# A minibinder against the G domain of MnmE

The target was the TrmE-type G domain of the tRNA modification GTPase MnmE from Mycoplasmopsis synoviae: GIKLAIVGKPNVGKSSLLNTMLKEDKAIVTNVAGTTRDIVEGIYYLDNFIFKIIDTAGIRKTRQEIEKIGIERSYKAILDADIVLHLFDNLNSEDEFDLDIKKIVQENNKNYIKVVNKSDLKSDIKWSDDFIKISAKNNDIKNLEDHLLKIYS

The starting binder had 63 residues: PPMSFGRMFVAMYLLLRRNSIRDIERNAERYARRMGISEEEFRRFLRRQVRYREKGGLDAFFA

Here is the predicted structure of the unmutated complex.
């Protein structure tokens, strides 16, 4: 399957997006063999494509569990991905941390898509046309799904 | 040859987890040499990572 990693600053809604995708009839959640409870892979079916949503440092984990996960493991998850979804918050503009995330992804020649979450909320921030607008909380991710199908068709 | 940006990012994160900012700055020349960058570049990168930590970003970087 196509390995998809979700990255972004704290509080942009990474876990909300993961949960929305995994609640769909199209998703299967499995534990990664030979690991502790710290990594969960989700299988997400979209049309005739299979996506594996790989754990990027425990998107679904508590703060205490995240503190035990090494940043090296998170970095390796980006290196293992086929496509990286960089999630942004509609209420907070791009900053230097986002630029560092972009550098890490791009130096490894990964497919890279930019997604703005919380698009149901009013904002003064103007996002360029290459940002895909969604609302994970409202289960409004069709724009993302359409874009993924366009990349792989 | 310089370390890749991703490797430098991870290395700086680990330095901040294991050492005080003062100790890191005291040894900046040695760390910069290991990373293949100038001391000025190292100190700029350190300050950026400290800002991430102050905003809670480093602990939730990929979470």
């Amino acid at each position: 399957g196509i390995k998809l990693a979700i990255v972004g600053k704290p509080n942009v809604g990474k876990s909300s997006l993961l949960n929305t995708m995994l609640k769909e009839d199209k998703a299967i959640v499995t534990n990664v063999a030979g690991t502790t409870r710290d990594i969960v892979e989700g299988i997400y079916y979209l049309d005739n494509f299979i996506f594996k949503i790989i754990d990027t440092a425990g998107i679904r984990k508590t703060r205490q569990e995240i503190e035990k996960i090494g940043i090296e493991r998170s970095y390796k998850a980006i290196l293992d991905a086929d496509i990286v979804l960089h999630l942004f918050d509609n209420l907070n503009s791009e900053d230097e941390f986002d630029l560092d995330i972009k550098k890490i992804v791009q130096e490894n020649n990964k497919n890279y898509i930019k997604v703005v979450n919380k698009s149901d909320l009013k904002s003064d921030i103007k996002w360029s046309d290459d940002f895909i607008k969604i609302s994970a909380k409202n289960n409004d991710i069709k724009n993302l799904e359409d874009h993924l199908l366009k990349i792989y068709s | 040859p310089p370390m890749s940006f991703g490797r430098m990012f991870v290395a700086m994160y680990l330095l901040l987890r294991r050492n005080s900012i003062r100790d890191i700055e005291r040894n900046a020349e040695r760390y910069a040499r290991r990373m293949g960058i100038s001391e000025e570049e190292f100190r700029r990168f350190l300050r950026r990572q400290v800002r991430y930590r102050e905003k809670g970003g480093l602990d939730a970087f990929f979470a």

The site centered on hydrophobic side chains from two target helices, I71 and Y75 on one and F97, I101 and I104 on the other. Acidic target residues E96, D100 and E107 lined one edge, and the loop around target P10 lay alongside. The binder engaged them through helix 1, helix 3 and its C-terminal tail.

All structures and binding effects here, however plausible, were computed rather than measured. Each round mutated the template, meaning the best design so far. Residues are the binder's unless assigned to the target.

## Helix 1 and the tail

Round 1 made R7E+V10A+F61L. R7 had grazed target Y75, V10 had rested on target I71 and Y75, and F61 on target F97, I101 and I104. The variant's predicted affinity decreased. It could not be placed reliably, so lost hydrophobic bulk was only a possible explanation.

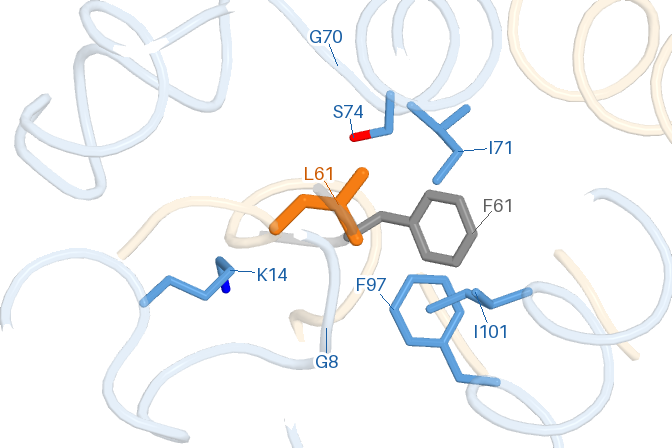
F61L near target I71, F97 and I101, with the old side chain gray, the new one orange and target residues blue. Each close-up shows one of several predicted models, with close polar atoms joined by dashes; the text counts only contacts that most of the models share.

Round 2, S4Y+V10N+F61Y, changed the same two hydrophobic residues along with S4, which had brushed target Y75 and E107. Applied to the template, it was predicted to disfavor binding. Again no dependable pose emerged; polar groups at positions 10 and 61 may have been costly to bury.

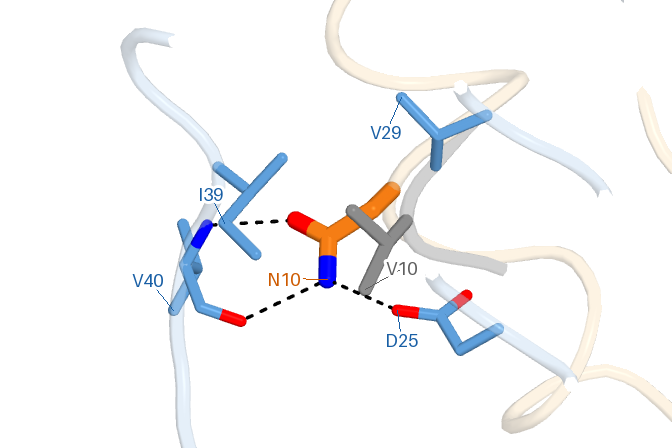
V10N with target D25, V29, I39 and V40, the old binder superposed on the new pose.

In round 3, S4P+G57Y replaced that serine and a glycine that had scarcely reached target P10 and F97. The pair greatly improved modelled binding and became the template. P4 only skimmed target E107, whereas Y57 lay against target K9, P10 and F97 and hydrogen-bonded to target D95. A ring filling empty space and anchoring its hydroxyl seemed the likelier cause, though neither mutation was tested alone.

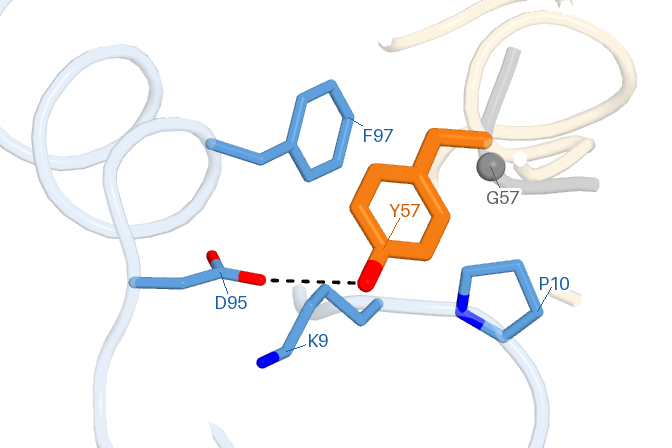
G57Y among target K9, P10, D95 and F97.

## Helix 3 and the central aromatics

Round 4 tried Y13W+Y52W+A63W. Y13 had touched target I71, and A63 target I66. Y52 had sat against target E96, F97 and D100, hydrogen-bonding to the aspartate and to the backbone of the other two. The variant was predicted to perform on par with the template, which stayed. W13 kept its contact, and W63 spread onto target K14, G58 and I59, but W52 lost the backbone bonds. Gains and losses may have cancelled.

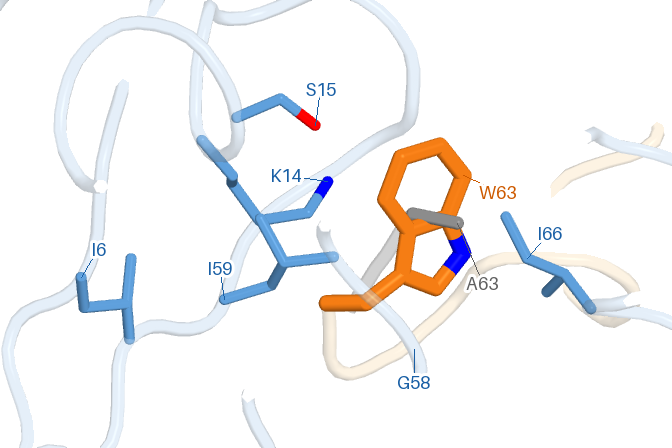
A63W with target K14, G58, I59 and I66, the old binder superposed on the new pose.

Round 5, R44A, trimmed a helix 3 arginine with no lasting target contact. It came out level with the template in the predictions and was not kept. Alanine made no contact either, suggesting that this position lay outside the interface.

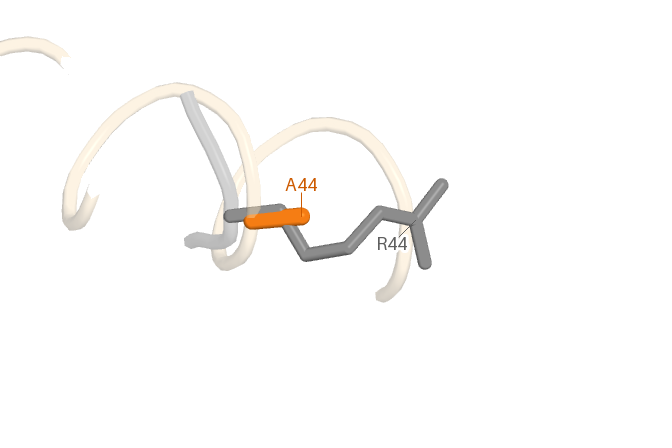
R44A, with no target residue near enough to draw.

Round 6 combined R7W+F9M+Y52F. R7 had leaned on target Y75, F9 had nestled among target I71, F97, D100 and I104, and Y52 had held its hydrogen bonds. Predicted affinity fell sharply. The new side chains kept the same neighbors, but the binder shifted and F52 made none of those bonds. The missing hydroxyl was a natural suspect, although the other mutations could have contributed.

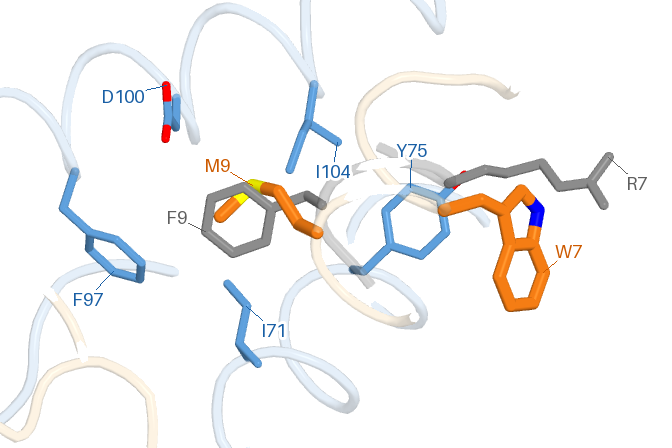
F9M and R7W against target I71, Y75, F97, D100 and I104.

Round 7 made Y13A+R44A+F61L, where Y13 had contacted target I71, R44 nothing steadily, and F61 target F97, I101 and I104. The combination was computed to disfavor binding. A13 hardly reached target I71, L61 moved toward target G70 and I71, and F9 lost target F97. Looser packing perhaps outweighed the new contacts R17 made with target K68 and E72.

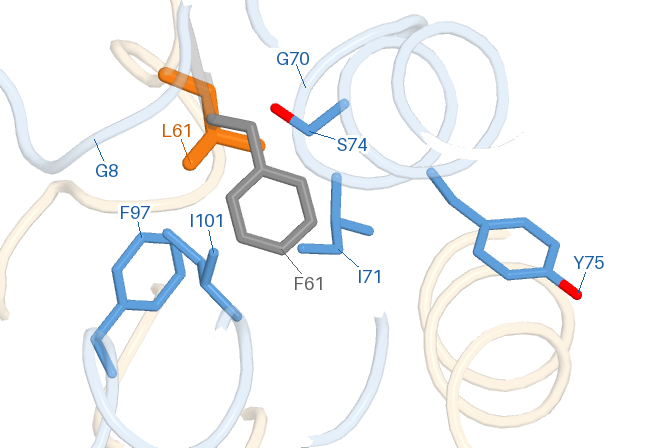
F61L beside target G70, I71, F97 and I101.

Round 8, F9M+R51H, altered the ring amid the target's hydrophobic patch and an arginine salt-bridged to target E96. Together they made modelled binding much worse. M9 retained only target D100 and I104, H51 made no stable contact, and the binder moved. Both the lost ring and the lost charge pair plausibly mattered.

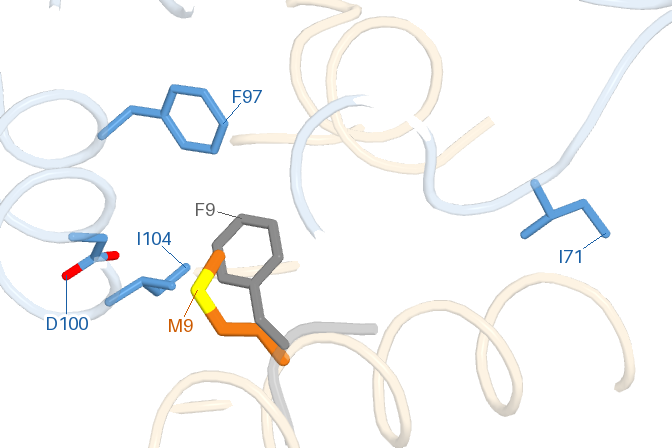
F9M among target I71, F97, D100 and I104.

Round 9 introduced P4K+R7V+Y52K. P4 had skimmed target E107, R7 had met target Y75, and Y52 had bonded to target E96, F97 and D100. The variant was predicted to perform far worse than the template. No trustworthy pose was found, but a flexible lysine probably could not replace tyrosine's ring and hydroxyl, even beside acidic residues.

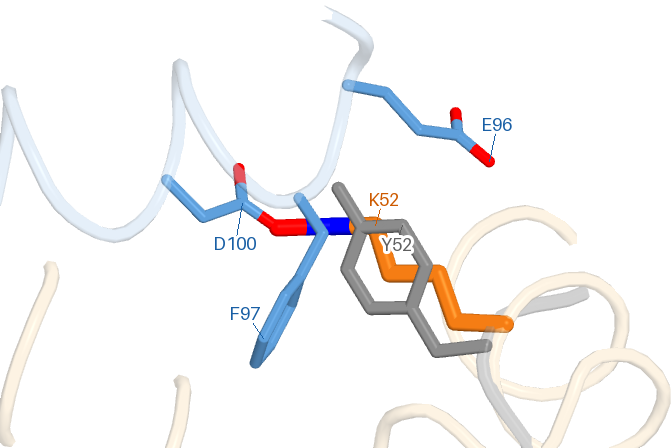
Y52K near target E96, F97 and D100.

## The tail and its neighbors

Round 10, A60S, changed a tail residue that had just reached target P10. It came out slightly ahead in predicted binding and became the template. S60 settled against that proline, and the closer fit may have explained the small gain.

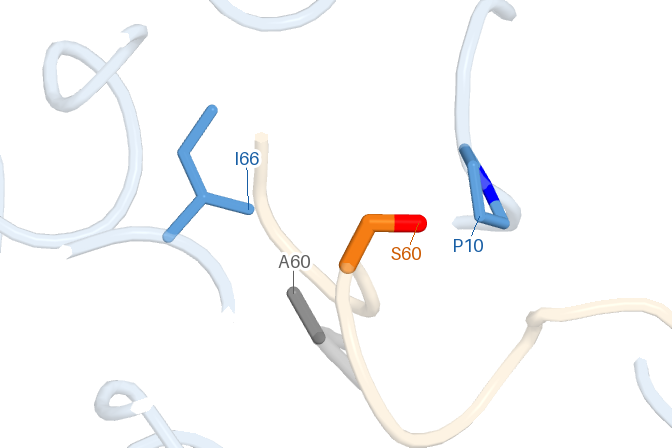
A60S with target P10 and I66.

Round 11 made Y13A+R17A+F61L. In this template, Y13 had contacted target G70 and I71, R17 had grazed target E67, and F61 had met target I71, S74, F97 and I101. Predicted affinity increased, and all three mutations were carried forward. A13 and L61 touched target I71, A17 was free of the target, and F62 gained target I78.

The contacts did not readily explain the gain. Round 7 had shared Y13A+F61L, so context evidently mattered: this variant lacked R17, carried S60 and retained R44.

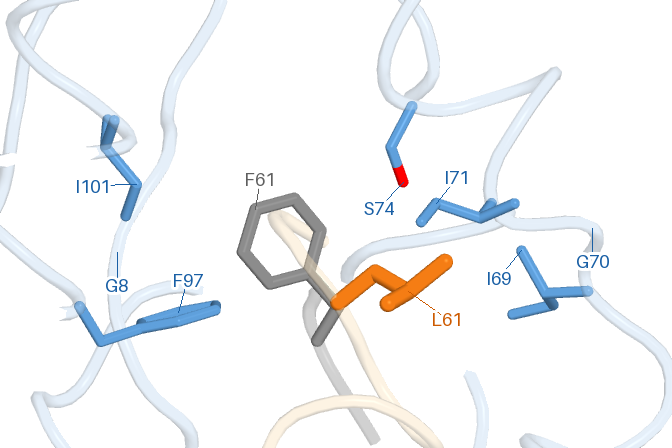
F61L among target I71, S74, F97 and I101.

## The acidic edge and the periphery

Round 12, R48S, removed an arginine that had lain against target E96 and formed a salt bridge with target D100. On the template, it was predicted to disfavor binding. Serine only brushed target E96, and Y52 lost its bond to the backbone of target F97. This edge apparently suited a long, positive side chain.

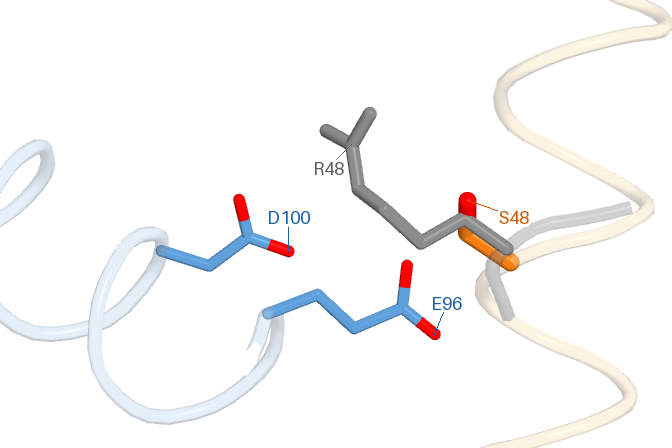
R48S opposite target E96 and D100.

Round 13, M8Q+I21V+E40A, changed one residue in each helix, none in steady contact with the target. It left computed binding about the same and was not adopted. The replacements also stayed off the target, probably explaining the indifference.

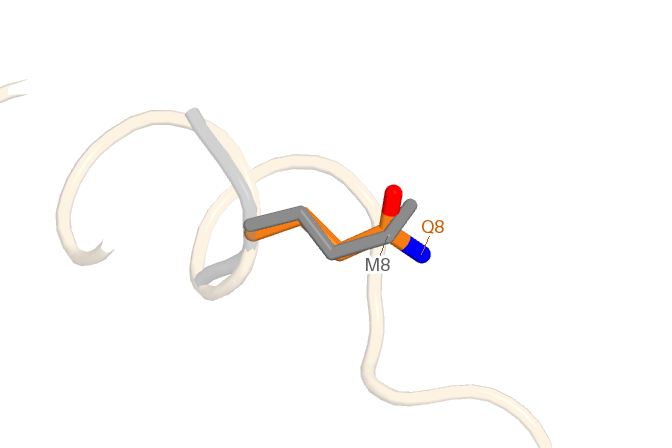
M8Q, with no target residue within drawing range.

Round 14, N19H+I21V+Q49M, likewise involved residues away from the interface, in a loop, helix 2 and helix 3. The variant was predicted to perform slightly better than the template and replaced it. None of the new residues engaged the target, leaving the gain unexplained.

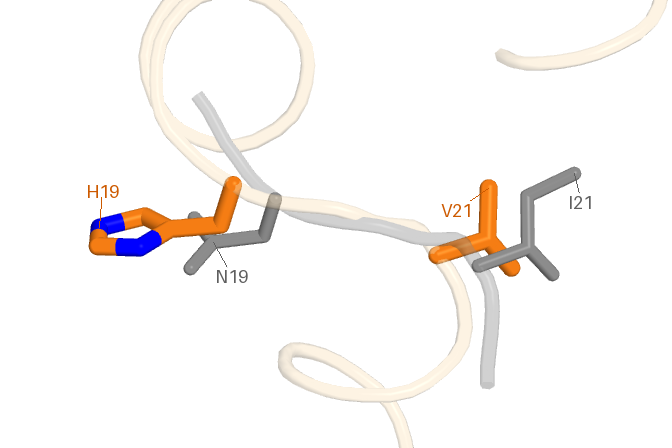
N19H and I21V, with no target residue close enough to show.

## Around the target's I71 helix

Round 15, L14I, changed a helix 1 leucine that had rested on target I69. It came out slightly behind the template in predicted binding. Isoleucine only grazed target I69 and E72, perhaps because branching nearer the backbone left less bulk at the interface.

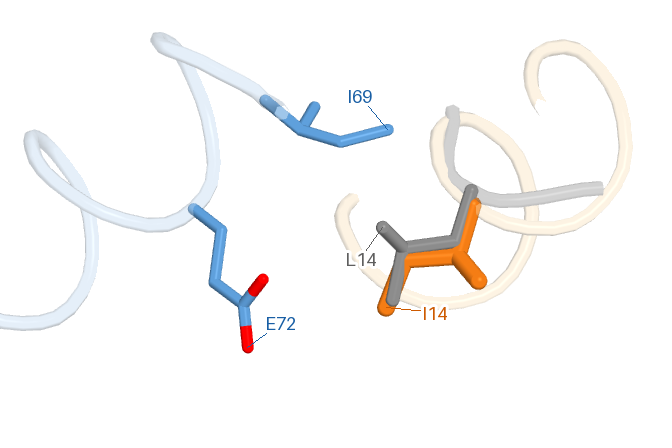
L14I beside target I69 and E72.

Round 16 made A13I+F62I. A13 by then had no persistent contact, while F62 had lodged among target I6, V7, D55, S74 and A77. Predicted affinity decreased slightly. Both isoleucines made only glancing contacts, the binder shifted, and helix 1 lost packing against target E72, Y75 and I104. Isoleucine may have been too small for the space F62 had filled, though A13I could also have been responsible.

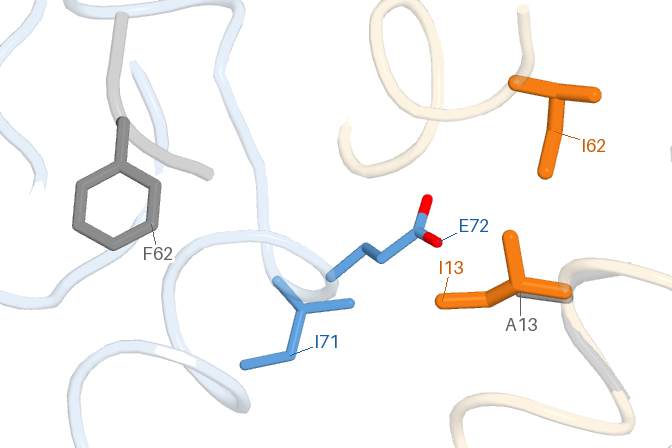
F62I and A13I with target I71 and E72, the old binder superposed on the new pose.

## The whole interface

The best design came from round 14 and carried S4P+Y13A+R17A+N19H+I21V+Q49M+G57Y+A60S+F61L. It was predicted to bind far better than the start, with a confidently modelled interface.

Its sequence was: PPMPFGRMFVAMALLLARHSVRDIERNAERYARRMGISEEEFRRFLRRMVRYREKGYLDSLFA

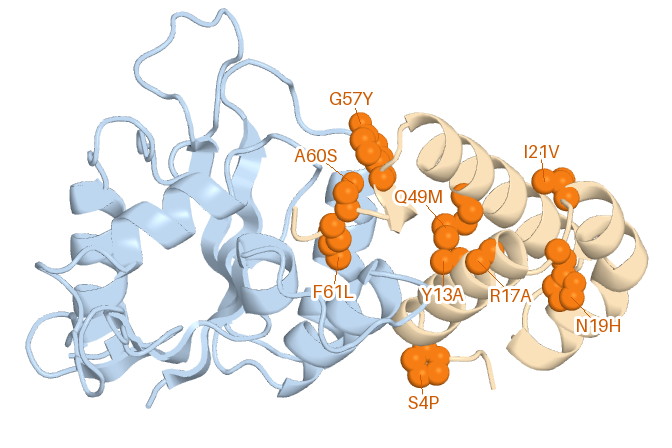
The final complex, with the target pale blue, the binder pale orange and side chains changed from the start as orange spheres.

The predictions favored a hydrophobic helix 1 face, with F5, F9, V10 and L14 covering target I69, I71, Y75, F97 and I104. On helix 3, they favored arginines at 48 and 51 opposite target D100 and E96, together with a hydrogen-bonding tyrosine at 52. In the tail, they favored tyrosine at 57 reaching target P10 and D95, a small serine at 60, a hydrophobic residue at 61 (leucine helped in only one combination) and, tentatively, an aromatic ring at 62.

They argued against serine at 48 and, mildly, isoleucine at 14. From combined mutations only, they also discouraged methionine at 9, small or polar residues at 10, histidine at 51, and phenylalanine or lysine at 52.